Biochemist: The target is the putative anti-sigma-B factor antagonist from Legionella: MTDFVFEPAERMTFATVDADRKRLSSFYRSAAQQGSITINLEKVQHCDSAGLALLIEAKRLARQFNRTCKITGMSRQLAALAEFCRVSNLLAND

The starting nanobody, numbered sequentially along its chain, is: DVQLQESGGGLVQAGGSLRLSCAASGSVSSLDGMGWWRQAPGKEREFVARISNTGRTNLADSVKGRFTISIDSAENTLALQMNRLKPEDTAVYYCFAFGYDNYWGQGTQVTVSS

Computed backbone of the complex, before any changes:
Amino acid sequence: MTDFVFEPAERMTFATVDADRKRLSSFYRSAAQQGSITINLEKVQHCDSAGLALLIEAKRLARQFNRTCKITGMSRQLAALAEFCRVSNLLAND
Amino acid sequence: DVQLQESGGGLVQAGGSLRLSCAASGSVSSLDGMGWWRQAPGKEREFVARISNTGRTNLADSVKGRFTISIDSAENTLALQMNRLKPEDTAVYYCFAFGYDNYWGQGTQVTVSS
């Protein structure tokens, strides 16, 4: 199985999170039953705590479906927000 | 809502080729990508291939090197080029789309005779 990549858009915030959650759920349901999942954040320029919650949800869904989930492309600003919110360990790869 | 219509299925000898098409209509701007699953009689539906709206592709290992997936962005038409077909490829092939929700076509039969 090949790696399945989810690429959120430029904004991942309170204003977008409801749509983002639906797209994430659809993405998981459309992927093969086995294989790795990558959440590629390279396009994300605006993220708030709602966006972080979405990423935590992505990790939880991967565990629920017995899949690996890797987050890539996290900016320094986003990493700082994750640390401020004390969720960096929940978003760590591995 | 998105509607999907498959075409191009049929009977072909082993080693032959077929090209499947899937036309998408409706709220197509809400889609993140499209793809193909297949289901042989008495078996579970199996992932075949998908392509995202950014051009990223995924193919099942069983079809890599033989199948190519593409999308014509002008008319929102998905294509699956199937080369060097084997009897094991015999199945109903379903177009699917993903984005805000998941959508499925009605399926088109591909039969590969030995």
């Amino acid at each position: 199985m090949t790696d399945f990549v989810f690429e959120p858009a430029e904004r991942m915030t309170f204003a977008t999170v409801d749509a983002d959650r639906k797209r994430l759920s659809s993405f998981y349901r459309s992927a093969a039953q086995q294989g790795s999942i990558t959440i590629n954040l390279e396009k994300v320029q605006h993220c708030d705590s709602a966006g972080l919650a979405l990423l935590i949800e992505a990790k939880r869904l991967a565990r629920q479906f017995n899949r690996t989930c890797k987050i890539t492309g996290m900016s320094r600003q986003l990493a700082a927000l994750a640390e401020f919110c004390r969720v960096s360990n929940l978003l760590a790869n591995d | 809502d998105v509607q999907l219509q498959e075409s191009g299925g049929g009977l072909v000898q082993a080693g032959g080729s077929l090209r499947l098409s899937c036309a998408a209509s409706g709220s197509v701007s809400s889609l993140d990508g499209m793809g193909w699953w297949r289901q042989a009689p008495g078996k579970e539906r199996e992932f075949v291939a998908r392509i995202s709206n950014t051009g990223r592709t995924n193919l099942a290992d069983s079809v890599k090197g033989r199948f190519t997936i593409s999308i014509d962005s002008a008319e929102n038409t998905l294509a699956l080029q199937m080369n060097r077909l084997k009897p094991e490829d015999t199945a109903v092939y379903y177009c699917f789309a993903f984005g805000y929700d998941n959508y499925w076509g009605q399926g088109t039969q591909v039969t590969v005779s030995s």

Structural biologist: All the structures here are modelled, so every effect on binding is a prediction rather than a measurement.

Biochemist: Is the variant with F98Q, Y100D and D101F in CDR3 worth pursuing?

Structural biologist: No, it's predicted to bind far worse, with no reliable docking. In the starting binder, Phe98 rests on target Ser30, Tyr100 grazes target Lys22, Arg23 and Ser26, and Asp101 forms a salt bridge with target Arg29. Phenylalanine cannot replace that charge, but the mutations can't be judged separately.

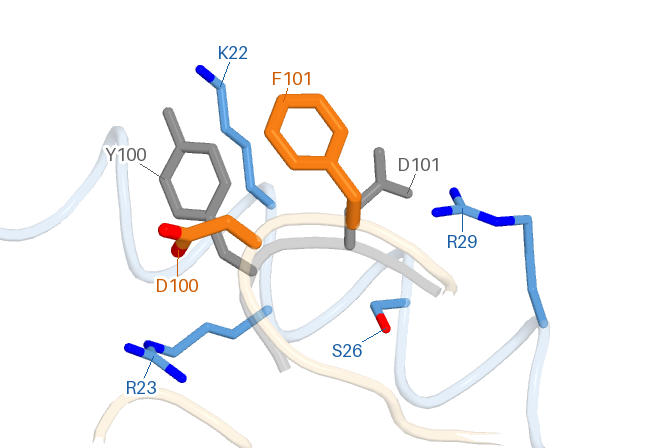
Y100D and D101F overlaid on the earlier pose near target Lys22, Arg23, Ser26 and Arg29, with old side chains gray, new ones orange and target residues blue. Only one of the repeated predictions is pictured each time, with dashes for its possible hydrogen bonds; the text goes by what most predictions agree on, which may be fewer bonds.

Biochemist: Does G99V undermine what the starting design does well?

Structural biologist: Yes, severely: the model no longer settles on a complex. The backbone of binder Gly99 hydrogen-bonds to target Ser26. Branched valine may crowd that approach or restrict the loop's shape.

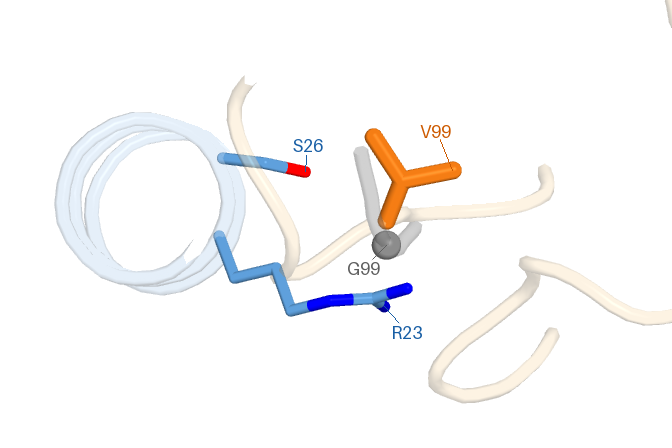
G99V overlaid on the earlier pose, with target Arg23 and Ser26.

Biochemist: What's the effect of D101Y on binding?

Structural biologist: Negative, and strongly so in the prediction, which finds no convincing pose. Binder Asp101 pairs with target Arg29 and bonds through its backbone to target Ser26. Tyrosine removes the charge and adds bulk, and either could be responsible.

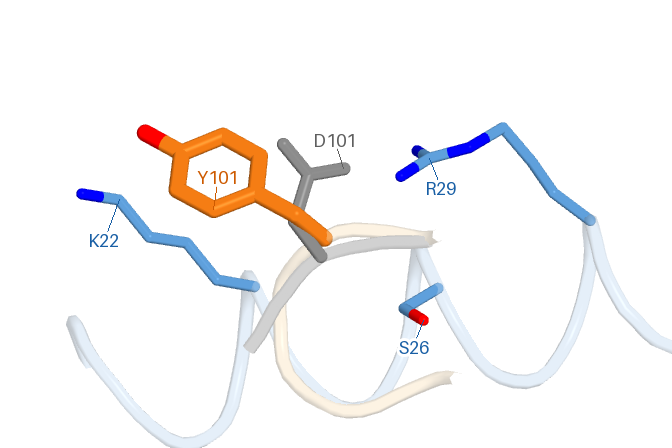
D101Y overlaid on the earlier pose, with target Lys22, Ser26 and Arg29.

Biochemist: Does F98L reduce affinity?

Structural biologist: Yes, predicted affinity falls sharply and the docking becomes uncertain. Binder Phe98 lies against Ser30 on the target's helix. Leucine is also hydrophobic, so the difference may be one of shape, though that contact hardly explains so large a loss.

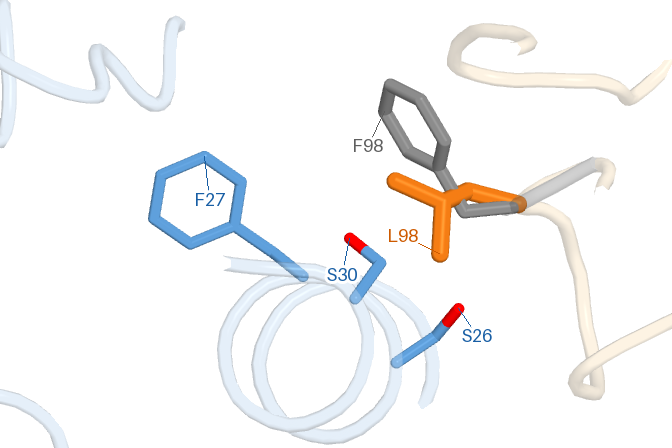
F98L overlaid on the earlier pose, with target Ser26, Phe27 and Ser30.

Biochemist: Your verdict on D32S in CDR1: a help, a hindrance, or neither?

Structural biologist: A major predicted hindrance, leaving no trustworthy pose. Binder Asp32 makes a salt bridge with target Arg23, which neutral serine cannot do, so that pairing probably helps anchor the nanobody. We still have the starting design as the current lead.

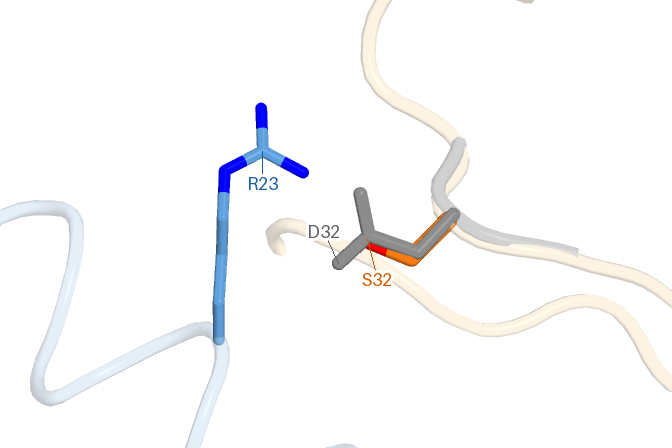
D32S overlaid on the earlier pose, with target Arg23.

Biochemist: Does R56Y in CDR2 improve affinity?

Structural biologist: Yes, predicted affinity improves, and this becomes the current lead. Binder Arg56 only packs against target Val5. Tyrosine covers both Val5 and Glu7 and hydrogen-bonds to target Asn40, while binder Thr54 also comes to touch Glu7. A flat ring with a polar tip seems to suit this stretch of strand.

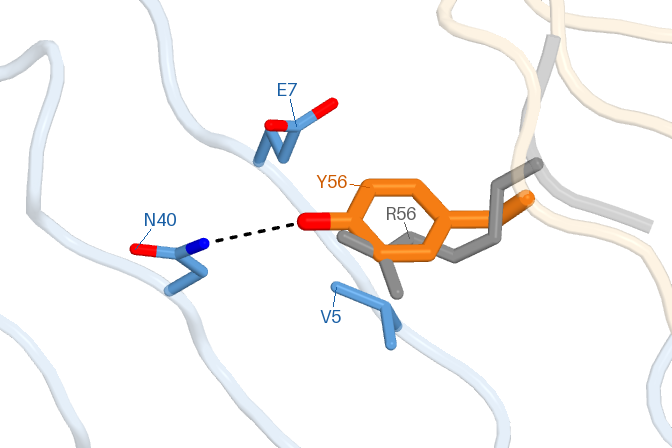
R56Y with target Val5, Glu7 and Asn40.

Biochemist: Is combining R50H and L59I in CDR2 with F98T worth pursuing?

Structural biologist: No, predicted binding is much poorer, without a dependable pose. In the current lead, Arg50 reaches target Phe4, Phe27 and Ala31 and hydrogen-bonds to target Ser30, a span histidine may be too short to cover. But Leu59, whose backbone bonds to target Thr2, and the Phe98 ring change too, so the blame can't be assigned.

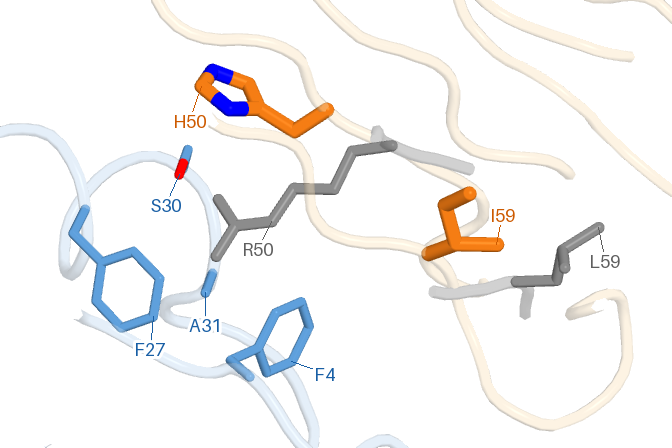
R50H and L59I with target Phe4, Phe27, Ser30 and Ala31.

Biochemist: Does T57L in CDR2 undermine the current lead?

Structural biologist: No, it's predicted to build on it, and we keep it. Binder Thr57 has no consistent contact, whereas Leu57 hydrogen-bonds through its backbone to target Thr2. Binder Asn102 also picks up a bond to the backbone of target Ser26. The leucine side chain makes no evident contact, so it may act by adjusting the loop.

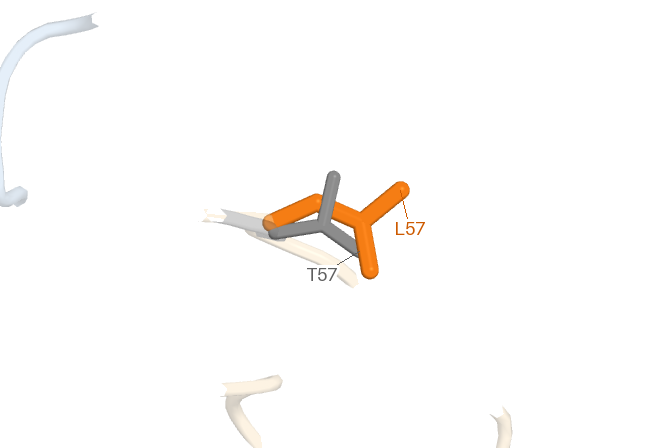
T57L, with no target residue close enough to be drawn.

Biochemist: What's the effect of going back with Y56R?

Structural biologist: Negative, by a wide predicted margin. Arginine still touches target Val5 and even forms a salt bridge with target Glu7, but the bond to target Asn40 goes, as does binder Asn58's bond to the backbone of target Thr2. Pairing charges here apparently doesn't make up for the tyrosine's fit.

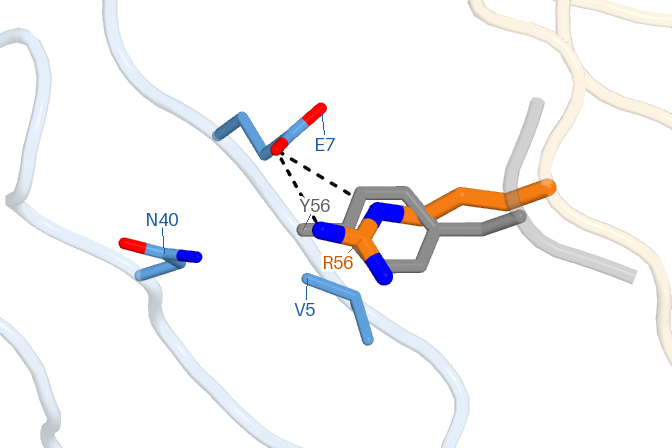
Y56R with target Val5, Glu7 and Asn40.

Biochemist: Does F98S reduce affinity?

Structural biologist: Yes, modelled affinity decreases. Serine scarcely reaches target Ser30, where the ring packed. Binder Arg50 loses its hydrogen bond to that residue, and binder Asn102 loses bonds to target Ser26 and Arg29, despite new contacts from binder Asp32 and Tyr100. Position 98 may help seat its neighbours, although leucine's larger penalty in the starting design suggests size isn't everything.

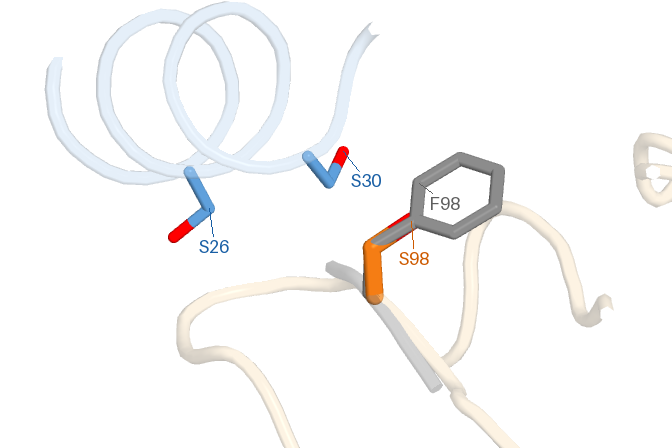
F98S with target Ser26 and Ser30.

Biochemist: Is G99W a help, a hindrance, or neither?

Structural biologist: A hindrance, by prediction. Tryptophan keeps glycine's backbone bond to target Ser26 and adds packing on target Arg23, while binder Tyr100 gains contact with target Lys22. However, binder Asn102 stops packing against target Ser26 and Arg29. As with valine, a side chain here may disturb how the loop sits.

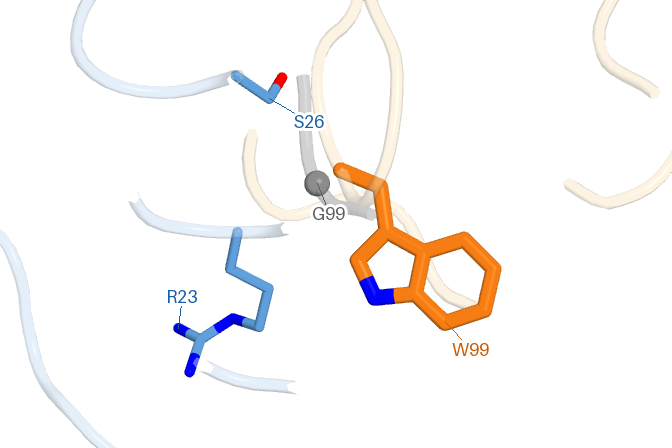
G99W with target Arg23 and Ser26.

Biochemist: Do F96L, F98I and N102L, all in CDR3, improve affinity?

Structural biologist: Yes, computed affinity rises, and all are carried forward. Leu96 stays on target Ser30, Ile98 spans target Ser26 and Ser30, and Leu102 packs against target Ser26 and Arg29 without asparagine's hydrogen bonds. Binder Trp37, Asp32 and Tyr100 gain contacts with the same helix. Close nonpolar packing seems able to replace those bonds, though no single mutation can take the credit.

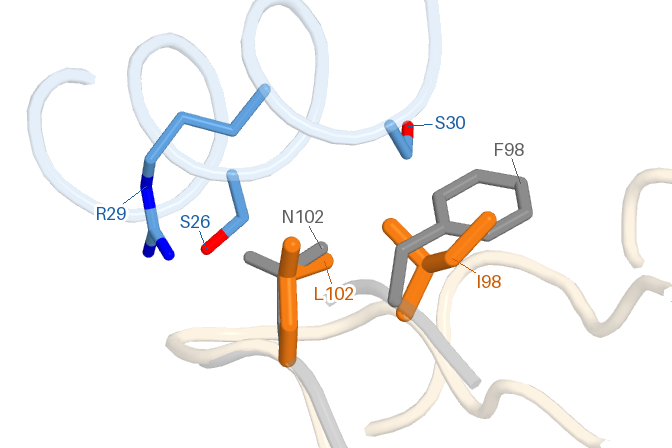
N102L and F98I with target Ser26, Arg29 and Ser30.

Biochemist: Is a variant with Y56R, I98F and L102E worth pursuing?

Structural biologist: No, it's expected to bind far worse. Arg56 and Glu102 form salt bridges with target Glu7 and Arg29, respectively, but positions 98 and 102 both leave target Ser26. The bond to target Asn40 disappears, and binder Thr54 lets go of Glu7. Y56R is costly by itself, so this says little about the other mutations.

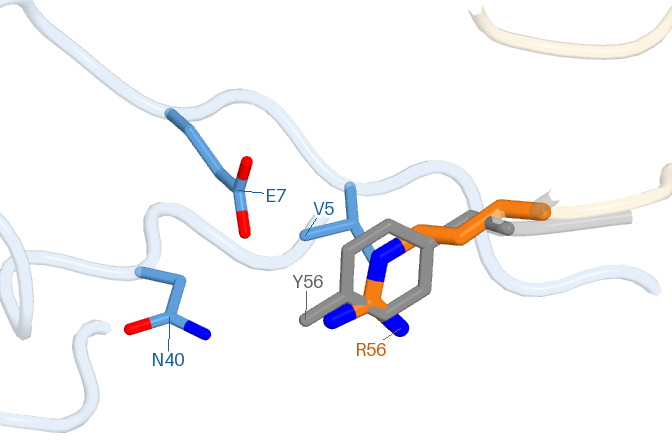
Y56R with target Val5, Glu7 and Asn40.

Biochemist: Do T54K and N58L in CDR2, together with I98S, undermine the current lead?

Structural biologist: Yes, heavily, and the model can't place the binder with confidence. Binder Thr54 hydrogen-bonds to target Glu7, and Asn58 bonds to the backbone of target Thr2 and Asp3 while resting on Phe4. Leucine has no amide for such bonding, and serine probably gives up Ile98's packing. Any of these changes could contribute.

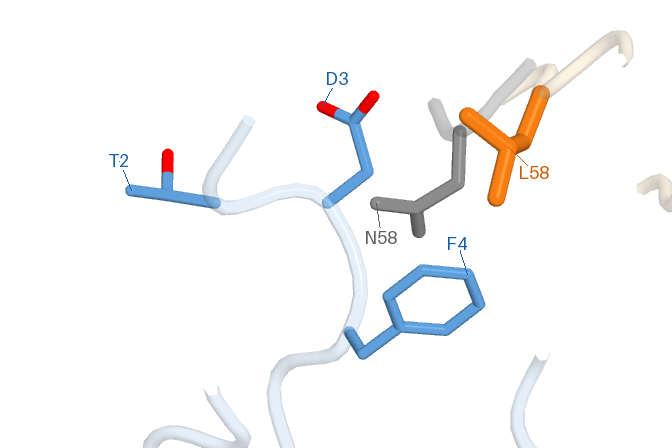
N58L with target Thr2, Asp3 and Phe4.

Biochemist: What does L96R do to binding?

Structural biologist: Negative: a large predicted loss, with no credible docking. Binder Leu96 packs on target Ser30, as phenylalanine did before it. Arginine brings a long, positive side chain near target Arg29, so repulsion or crowding is plausible.

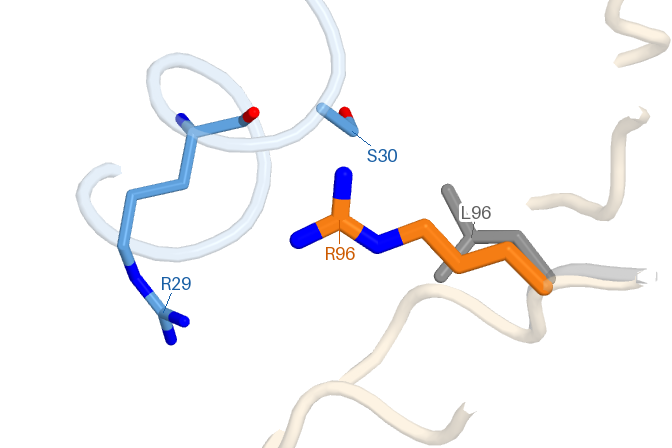
L96R overlaid on the earlier pose, with target Arg29 and Ser30.

Biochemist: Do Y56S, L57G and N58D reduce affinity?

Structural biologist: Yes, predicted affinity declines. Ser56 and Gly57 find hydrogen bonds to the target's backbone around Asp3, but the tyrosine's contacts vanish and Asp58 only brushes the target's N-terminus, losing asparagine's bonds. Binder Thr54 leaves target Glu7, and framework Phe47 shifts from target Phe4 to Ala31. The new contacts seem a poor trade for the old.

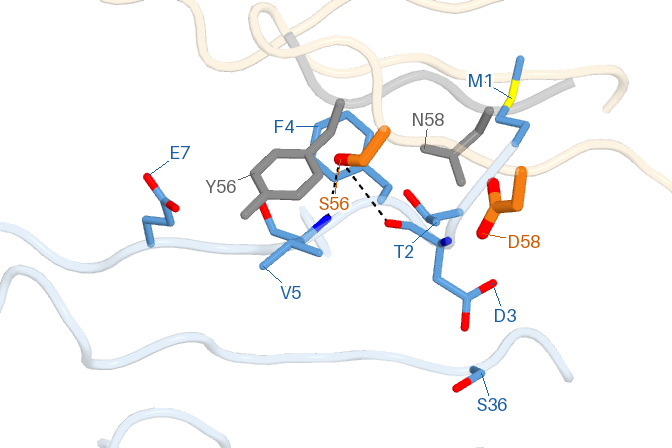
Y56S and N58D with target residues including Thr2, Asp3, Phe4, Val5 and Glu7.

Biochemist: What's your verdict on Y100R?

Structural biologist: A serious hindrance in the model, which yields no reliable complex. In the current lead, Tyr100 lies across target Ala19, Lys22 and Arg23, with its backbone bonded to target Ser26. A ring can rest on the hydrocarbon stems of those basic residues, whereas arginine probably meets repulsion from their charges.

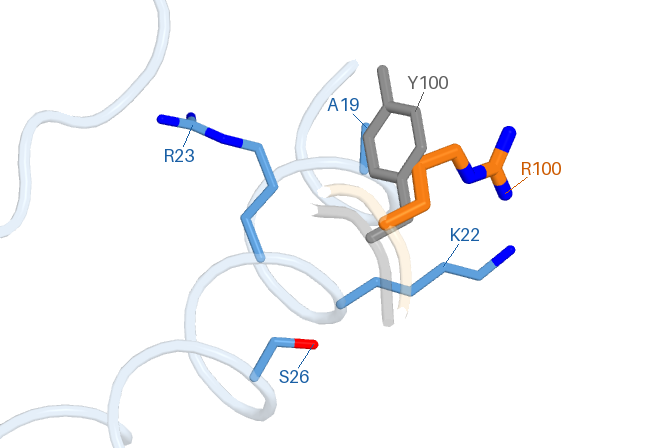
Y100R overlaid on the earlier pose, with target Ala19, Lys22, Arg23 and Ser26.

Biochemist: Does the combination of N58I, I98S and G99N improve affinity?

Structural biologist: No, computed affinity drops steeply and the pose is unresolved. The variant removes binder Asn58's amide from the target's N-terminus, shrinks Ile98 against the helix and adds a side chain at Gly99, beside target Ser26. Each could hurt, but their shares are unknown.

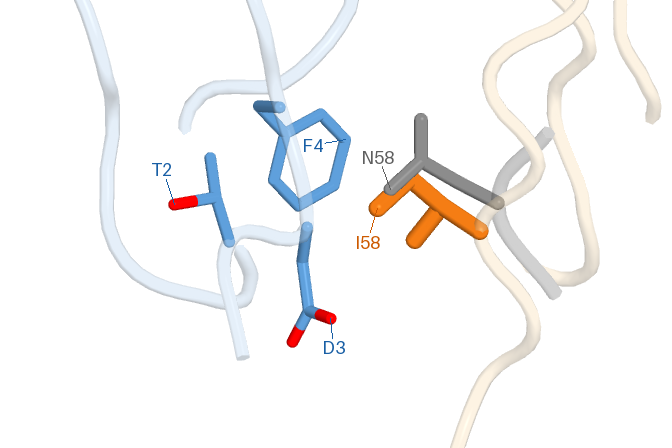
N58I with target Thr2, Asp3 and Phe4.

Biochemist: Is the variant with S30K in the binder's CDR1, plus I98Y and Y100W, worth pursuing?

Structural biologist: Yes, it's predicted to bind better and becomes the current lead. Tyr98 keeps isoleucine's contacts and adds target Phe27, while binder Trp37 and Arg50 gain hydrogen bonds to the helix backbone. Trp100 covers target Ala19 and Arg23 but no longer Lys22, and binder residues 100 to 102 lose contacts with target Ser26. Binder position 30 has no stable contact before or after. The reach of Tyr98 may help, but its effect isn't isolated.

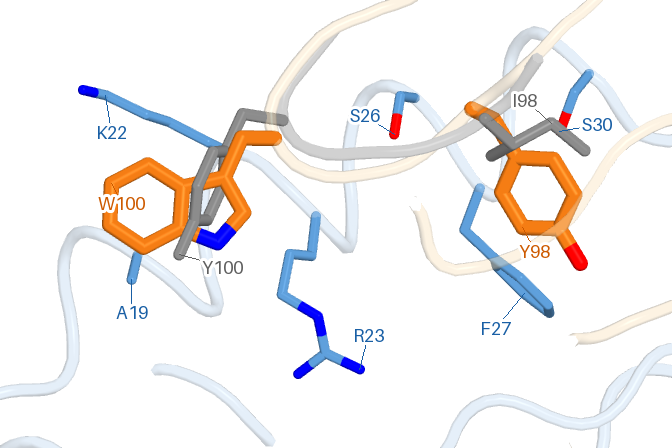
Y100W and I98Y with target Ala19, Lys22, Arg23, Ser26, Phe27 and Ser30.

Biochemist: Which design is best overall?

Structural biologist: That one, which differs from the start by S30K, R56Y, T57L, F96L, F98Y, Y100W and N102L. It's predicted to bind far better, with a confidently modelled interface.

Its sequence is: DVQLQESGGGLVQAGGSLRLSCAASGSVSKLDGMGWWRQAPGKEREFVARISNTGYLNLADSVKGRFTISIDSAENTLALQMNRLKPEDTAVYYCLAYGWDLYWGQGTQVTVSS

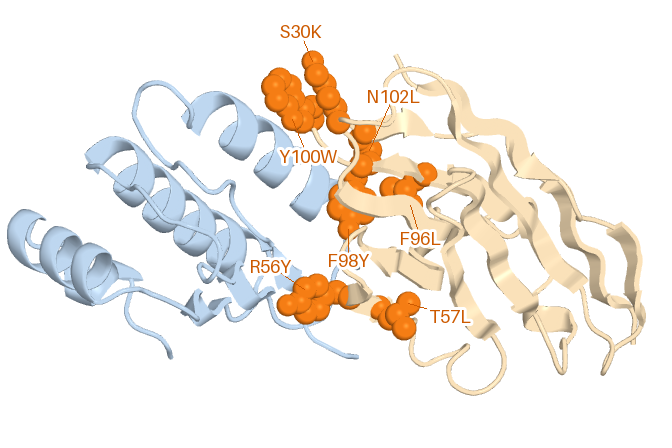
The whole final complex, with the target pale blue, the binder pale orange and side chains that differ from the start as orange spheres.

Biochemist: So what does this target want from a binder?

Structural biologist: Along its helix, the predictions favor acidic binder residues at 32 and 101, facing target Arg23 and Arg29, with glycine at 99 and an aromatic ring at 100. They favor uncharged packing at 96, 98 and 102, though shape and context matter at 98: isoleucine and tyrosine succeed in combinations, while leucine or serine alone costs predicted affinity.

On the target's N-terminal strand, they favor tyrosine at binder position 56 and leucine at 57. Thr54 and Asn58 supply hydrogen bonds there, and Arg50 bridges strand and helix, supported by framework Trp37 and Phe47. These look worth keeping, though none is tested alone.

The predictions argue against removing either aspartate, adding bulk at 99, placing arginine at 96 or 100 near the basic helix, or trading Tyr56's fit for a salt bridge.